A binder for this site on the Micrococcales transcription elongation factor GreA has to cover exposed aromatic and aliphatic side chains while accommodating the acidic residues and polar loops around them. Every gain, loss or lack of change described here is a computed estimate, as is every structure, and nothing was measured.

Target sequence: MADATQETTYLTRAAYERLNAELEQLKGEGRREIAHRIEDARSEGDLKENGGYHAAKEEQGKMEGRIAQLTTLLQNAEVGEEPPADDGVVEPGMIVTIEMFGETETFLFGNREIADGDDMEVYSERSPLGKAIDGRNQGETIGYEAPNGKKIDVKIIEVRPYEG

Starting binder, a 68-residue minibinder: GEVRYSAEEARRLEEELFLEMEAHIMHLYEKLYNGESIMTAEEVRAKAEEVIREYGRRIEEVRQRRVQ

Predicted complex (target, then binder):
């Protein structure tokens, strides 16, 4: 079977600390606040027809889903102790610019959570393209096999640390 | 231009351009469906149409340079 239970995800130290703080807030104050809202809604009568109760339960479900997501992510995280070295090597935590299809693309290489709401493109190190460029050097051109079997040249134009 | 292609060269180049176009479009939609893109579905579709127009132009250039 697939080894999904052993997946690890690179996170910057800043991302790990931010996500851990979010998890602690949700498990503590977040749970207490939503429990209070649910109790308030229950005091308003018929729960089957109470929009406030149903809204509170929906939010509780979203919150518990996020708690589970963060718990798994943080348990399986590989955490960088500092920003990646500015050495021109593609690795998680880098902003990478490539040339492919005669065009350039700039993205954060790694997990979306590293970006923390920054409005930017992200490519996972686990994607086929991500695996092909992981570990490559700035200036290098590599062959990437697209899903239709076509070999596409990908040139690593620029690699720099993400410091958001 | 000055470059000319045999019928076989033209056919091969057109096939390669078509496959490259398809790979590019697949890349755009993979980003959309994997949640890695900041583009909306409408924006991805518009970009894909632009890709089709660009490769169409390149394919026509190959055809115009084919020896008769």
């Amino acid at each position: 079977m697939a080894d999904a239970t052993q997946e690890t995800t690179y996170l910057t130290r800043a991302a790990y600390e931010r996500l851990n703080a979010e998890l602690e807030q949700l498990k503590g104050e977040g749970r207490r606040e939503i429990a209070h809202r649910i109790e308030d809604a229950r005091s308003e009568g018929d729960l089957k027809e109470n929009g406030g109760y149903h809204a509170a339960k929906e939010e509780q479900g979203k919150m518990e889903g996020r708690i589970a997501q963060l718990t798994t992510l943080l348990q399986n995280a590989e955490v960088g102790e500092e920003p990646p070295a500015d050495d021109g090597v593609v690795e998680p935590g880098m902003i990478v610019t490539i040339e492919m299809f005669g065009e350039t693309e700039t993205f954060l290489f790694g997990n979306r959570e590293i970006a923390d709401g920054d409005d930017m493109e992200v490519y996972s190190e686990r994607s086929p393209l991500g695996k092909a460029i992981d570990g490559r050097n700035q200036g290098e051109t590599i062959g990437y096999e697209a899903p239709n079997g076509k070999k596409i040249d990908v040139k690593i134009i620029e690699v720099r640390p993400y410091e958001g | 231009g000055e470059v000319r292609y045999s019928a076989e060269e033209a056919r091969r180049l057109e096939e390669e351009l078509f496959l490259e176009m398809e790979a590019h479009i697949m890349h755009l939609y993979e980003k959309l469906y994997n949640g890695e893109s900041i583009m909306t579905a409408e924006e991805v579709r518009a970009k894909a149409e632009e890709v089709i127009r660009e490769y169409g132009r390149r394919i026509e250039e190959v055809r115009q340079r084919r020896v008769q």

The binder's first helix lay across target Phe101, Tyr123 and the loop around Asn148, while the following binder loop ran beside target residues 119 to 123. Each mutant was compared with the parent sequence, meaning the best design up to that point. Edits always refer to the binder.

I38F changed a loop isoleucine that packed against target Asp119, Met120 and Glu121 and hydrogen-bonded to Glu121 through its backbone. Predicted affinity was lower, and the edit was dropped. No reliable binding mode emerged, perhaps because the rigid ring fitted poorly against this stretch.

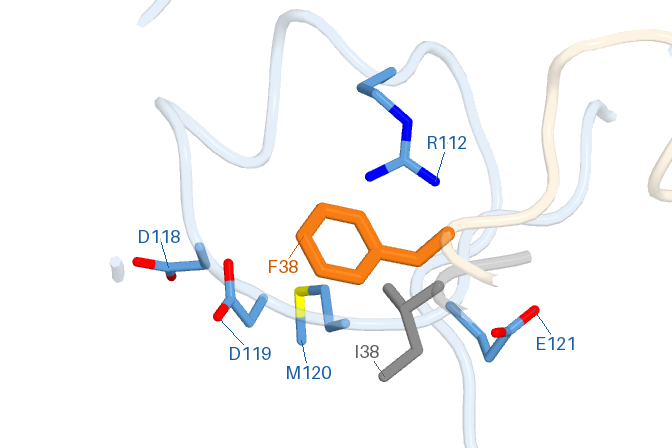
I38F beside target Asp119, Met120 and Glu121, with the old side chain gray, the new one orange and target residues blue. These views use one predicted model apiece and draw its polar contacts as dashes; the discussion ignores those that don't recur across predictions.

M26N and E36Y came together. Met26, in the first helix, rested on target Pro147 and Asn148, while Glu36, in the loop, packed on target Val122 and Tyr123 and made backbone hydrogen bonds to Arg112 and Val122. The pair was predicted to stabilize the complex and was kept. Asn26 had no persistent contact, but Tyr36 preserved those bonds and also reached target Ser124, and binder Glu16 gained a salt bridge to target Lys150. Broader packing and less negative charge near an acidic surface may have helped, though neither edit was tested alone.

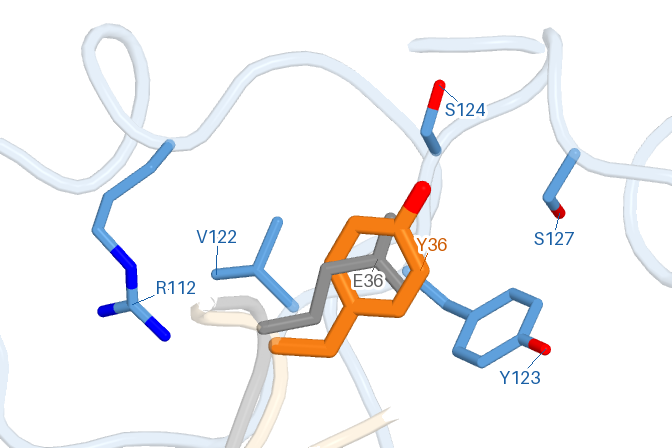
E36Y with target Arg112, Val122, Tyr123 and Ser124.

N34W replaced an asparagine at the end of the first helix that had no lasting target contact. The edit was predicted to be damaging and was discarded. Trp34 found no partner either, so it may simply have left a large hydrophobic ring exposed.

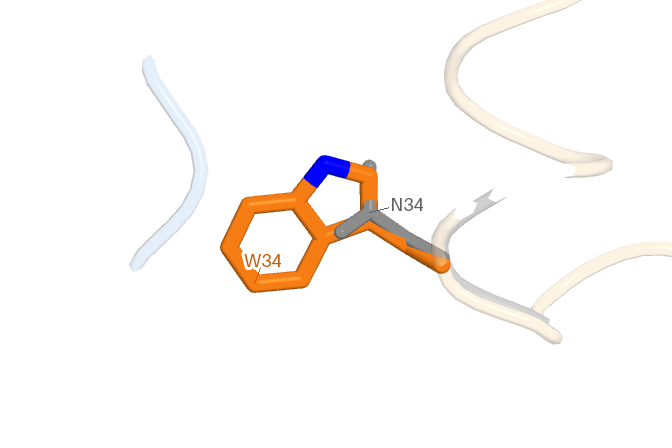
N34W, with no target residue near enough to draw.

The next mutant combined L19H, E20A and M39Q. Leu19 packed on target Lys150 and bonded to Asn148 through its backbone; Glu20 only brushed target Phe101, Lys150 and Ile152, and Met39 grazed target Glu121. Predicted affinity fell, so the parent sequence stayed. His19 kept the backbone bond but lost the packing, while the other positions remained marginal. Leucine may better suit the hydrocarbon stem of that lysine.

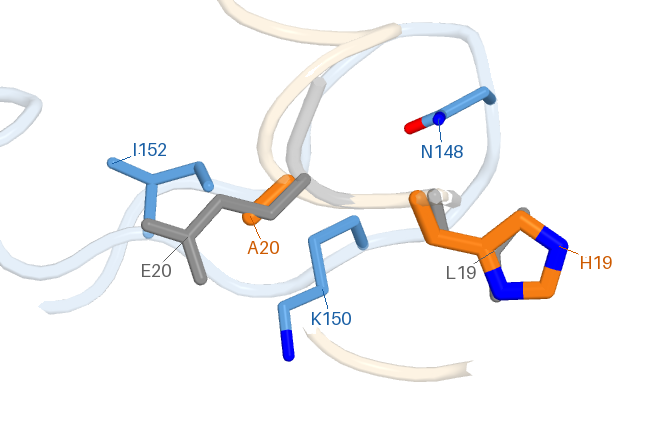
L19H and E20A near target Asn148, Lys150 and Ile152.

H27Y, G35Q and Y36W followed. His27, in the first helix, packed on target Met100, Phe101, Glu105 and Tyr123 and hydrogen-bonded to Glu105. Gly35 made a backbone bond to target Arg112, and Tyr36 lay along target residues 122 to 124. The set was predicted to be tolerated, without benefit, and was not adopted. These contacts survived, with Tyr27 adding target Leu129 and Trp36 adding target Ser127. The larger rings apparently did much the same jobs.

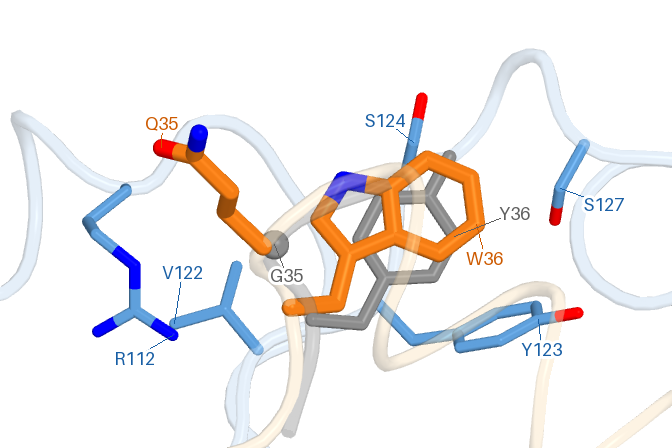
Y36W and G35Q with target Arg112, Val122, Tyr123 and Ser127.

L19Y, I38Q and M39Q altered the leucine on target Lys150, the isoleucine on target residues 119 to 121 and the methionine skimming Glu121. This mutant was predicted to destabilize the complex and was set aside. It could not be placed with confidence; losing aliphatic packing at two separate spots is one possible cause.

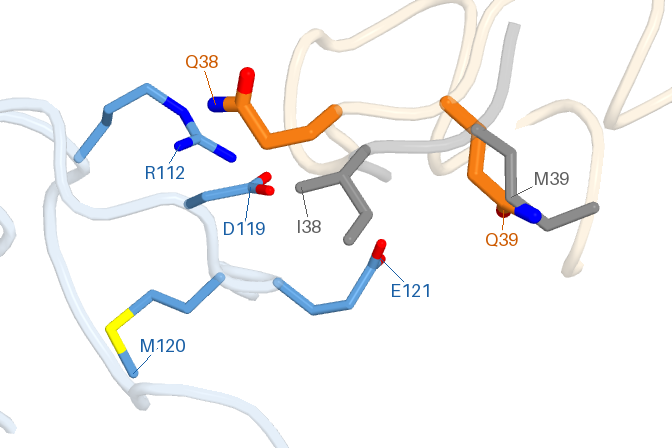
I38Q and M39Q near target Asp119, Met120 and Glu121.

H27V, K31N and Y36V replaced the histidine bonded to target Glu105, a helix lysine that formed a salt bridge with Glu105 and packed on target Tyr123, and the tyrosine along target Val122. Predicted affinity was much lower, and the edits were rejected. No dependable pose was found. Shortening all three side chains probably sacrificed both packing and the polar links to Glu105.

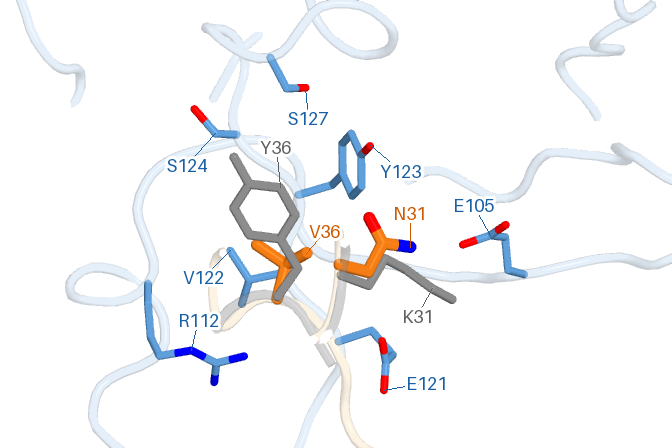
Y36V and K31N laid onto the earlier pose, with target Glu105, Arg112, Val122 and Tyr123.

I38L moved a branch in the side chain lying on target Asp119, Met120 and Glu121. Predicted affinity was essentially unchanged, and the parent sequence was retained. Leu38 covered the same residues without the backbone bond to Glu121, suggesting that this bond was dispensable.

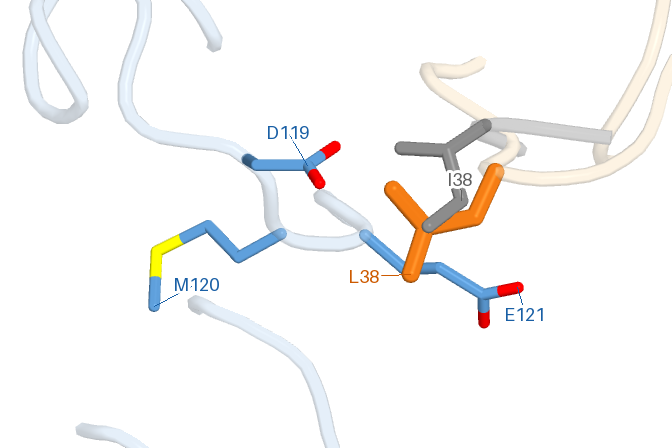
I38L against target Asp119, Met120 and Glu121.

E22Q neutralized a first-helix glutamate that hydrogen-bonded to target Asn148. It was predicted to stabilize the complex greatly and entered the parent sequence. Gln22 hardly reached Asn148, and binder Glu20 now packed on target Phe101. These shifts do not explain so large a gain, although shedding a negative charge could help against an acidic target.

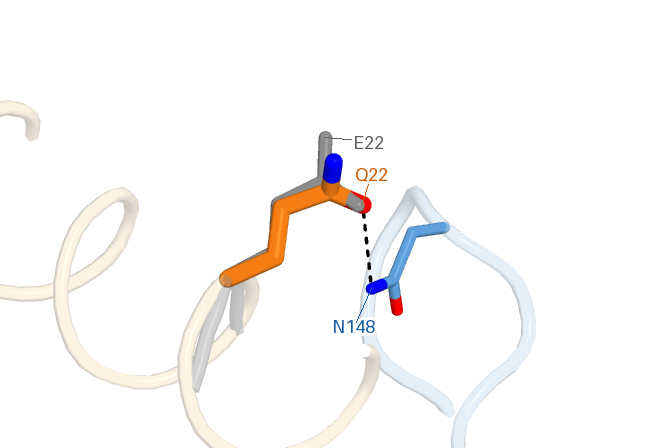
E22Q next to target Asn148.

L19W was paired with I38L, changing the residues packed on target Lys150 and on target residues 119 to 121. The combination was predicted to be severely damaging and was dropped. Trp19 lost the Lys150 packing, and the binder loop lost hydrogen bonds to target Arg112, Glu121 and Val122. Since I38L alone had been neutral in the previous parent sequence, the bulky tryptophan was the likelier cause.

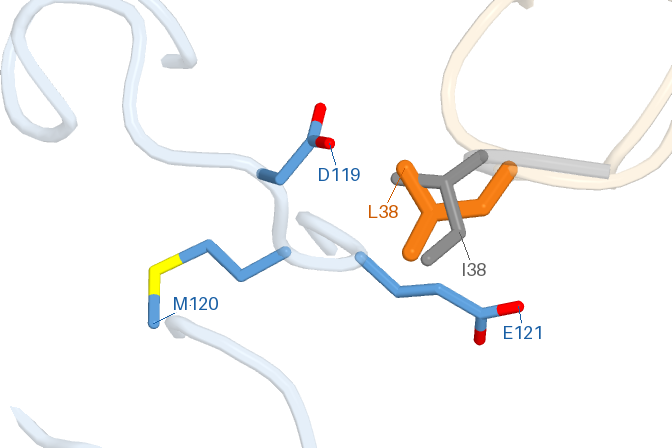
I38L alongside target Asp119, Met120 and Glu121.

N34W, S37R and I38L were then combined. Asn34 had no stable partner, Ser37 hydrogen-bonded to target Glu121, and Ile38 lay on target residues 119 to 121. Predicted affinity was higher, and all three edits were carried forward. Trp34 now packed on target Tyr123, Ser124, Arg126, Ser127 and Pro128, with a backbone bond to Ser124. Arg37 packed on target Asp118 and Asp119 and bonded to the Asp118 backbone, while Leu38 shifted onto target residues 121 to 123. Neither N34W nor I38L had helped alone, so the arginine, a good match for acidic neighbors, may have repositioned the loop and let the tryptophan settle. The earlier E22Q edit could also have contributed.

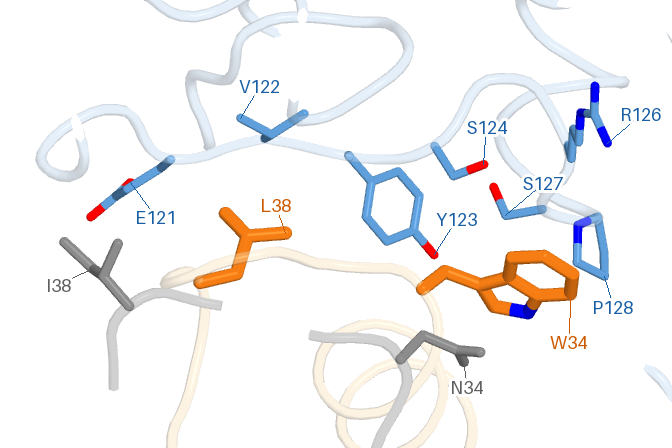
I38L and N34W with target Glu121, Tyr123, Ser124, Arg126 and Pro128.

E16P, W34F and G35P changed the glutamate paired with target Lys150, the tryptophan spanning target Tyr123 to Pro128, and a glycine in slight contact with target Val122 and Tyr123. Predicted affinity dropped sharply, and none was kept. The salt bridge vanished, and neither Phe34 nor Pro35 held a contact. Prolines may have distorted the helix and its exit, so the smaller ring cannot take sole blame.

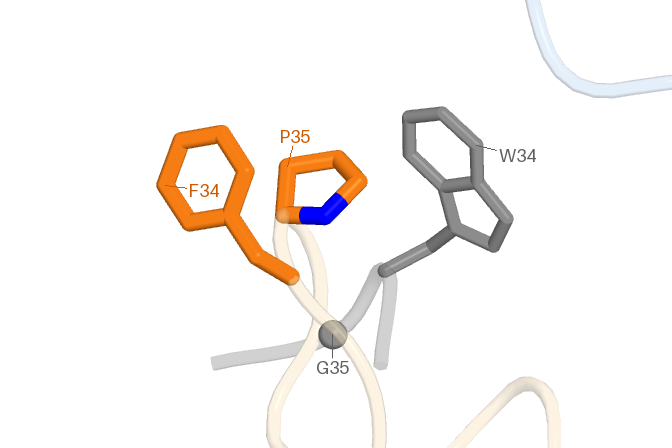
W34F and G35P, with the old binder laid onto the new pose and no target residue close enough to draw.

Another mutant carried E20F, E30Y and K31R. Glu20 packed on target Phe101, Glu30 grazed target Tyr123 and Pro128, and Lys31 touched target Tyr123 and paired with Glu105. The set was predicted to destabilize the complex strongly and was discarded. The binder docked differently, with Phe20 on target Asn137 and Glu140, Arg31 paired with target Glu91, and Tyr30 unengaged. The added bulk may have disfavored the original fit.

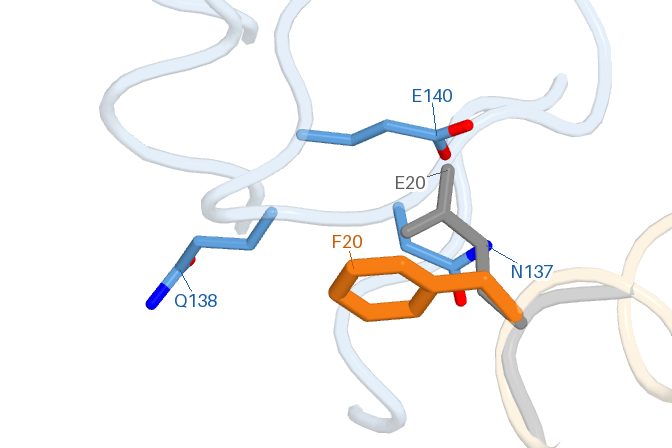
E20F near target Asn137, Gln138 and Glu140, with the old binder laid onto the new pose.

L19W and V51L changed the leucine against target Asn148 and Lys150 and a second-helix valine with no regular target contact. Predicted affinity was far lower, so the parent sequence stood. Trp19 made only glancing contact, and binder Gln22 lost a hydrogen bond it had by then formed with target Asn148. The indole may have been too large here, though V51L could have disturbed the binder's own packing.

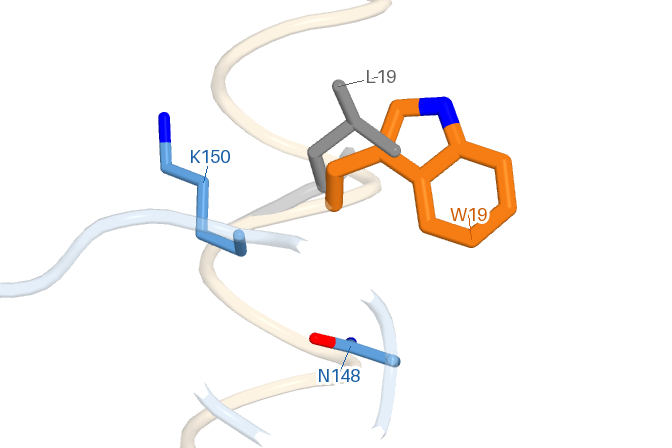
L19W beside target Asn148 and Lys150.

Y36E and L38Y replaced the tyrosine on target Arg112 and Val122 and the leucine on target residues 121 to 123. The pair was predicted to be damaging and was left out. Glu36 gained a salt bridge to target Arg112, and Tyr38 reached target Phe107 and hydrogen-bonded to Glu105. However, both stopped packing on Val122, and binder Lys31 left target Tyr123. The new polar bonds apparently did not repay the lost packing.

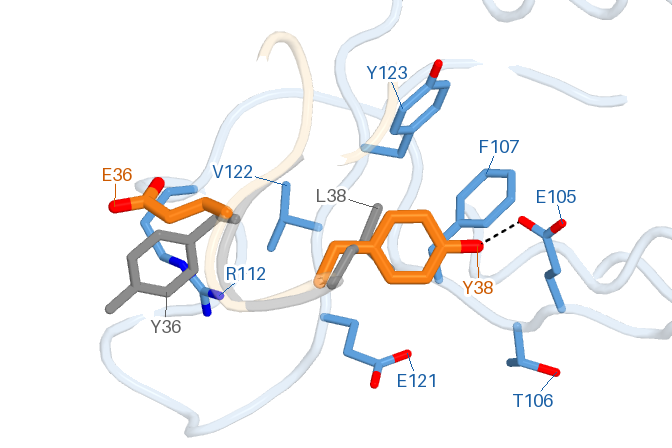
L38Y and Y36E with target Glu105, Phe107, Arg112 and Val122.

A23Y, H27V and L38I altered an alanine tucked against target Phe101 and Ile152, the histidine bonded to target Glu105, and the leucine along target residues 121 to 123. Predicted affinity decreased steeply, and the mutant was rejected. It had no trustworthy pose. Tyrosine probably crowded the alanine's space, and valine could not supply histidine's hydrogen bond.

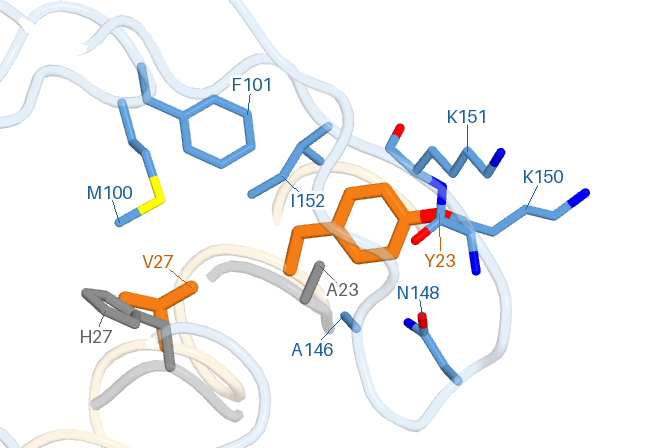
A23Y and H27V near target Met100, Phe101 and Ile152.

The best design overall carried E22Q, M26N, N34W, E36Y, S37R and I38L. Its interface was modelled confidently, and its predicted affinity was much higher than that of the starting binder.

Final sequence: GEVRYSAEEARRLEEELFLEMQAHINHLYEKLYWGYRLMTAEEVRAKAEEVIREYGRRIEEVRQRRVQ

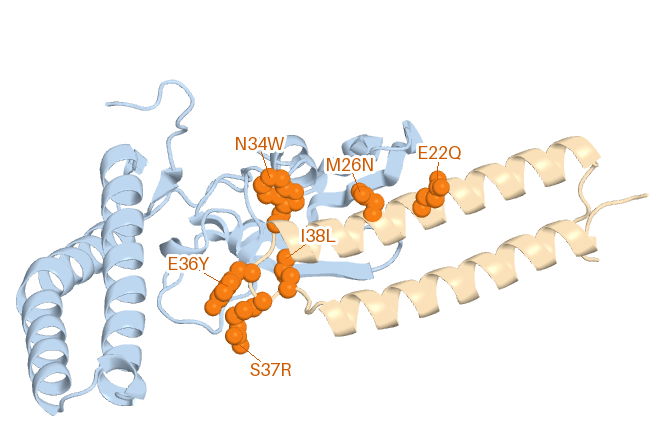
The final complex, with the target pale blue, the binder pale orange and the changed side chains as orange spheres.

Along the binder's first helix, the predictions favored leucine at 19 against target Lys150, neutral glutamine at 22 near target Asn148, and a small residue at 23 against target Phe101 and Ile152. They also favored a hydrogen-bonding ring at 27 and lysine at 31, both serving target Glu105. Around the loop, they favored an aromatic at 36 along target Val122, leucine or isoleucine at 38, and tryptophan at 34 on target Tyr123 to Pro128, the last only in company with Arg37 and Leu38. Rings at 19, 23 or 38, valine at 27, and prolines at 16 and 35 appeared only in mutants with lower predicted affinity and seem best avoided, although most were tested alongside other edits.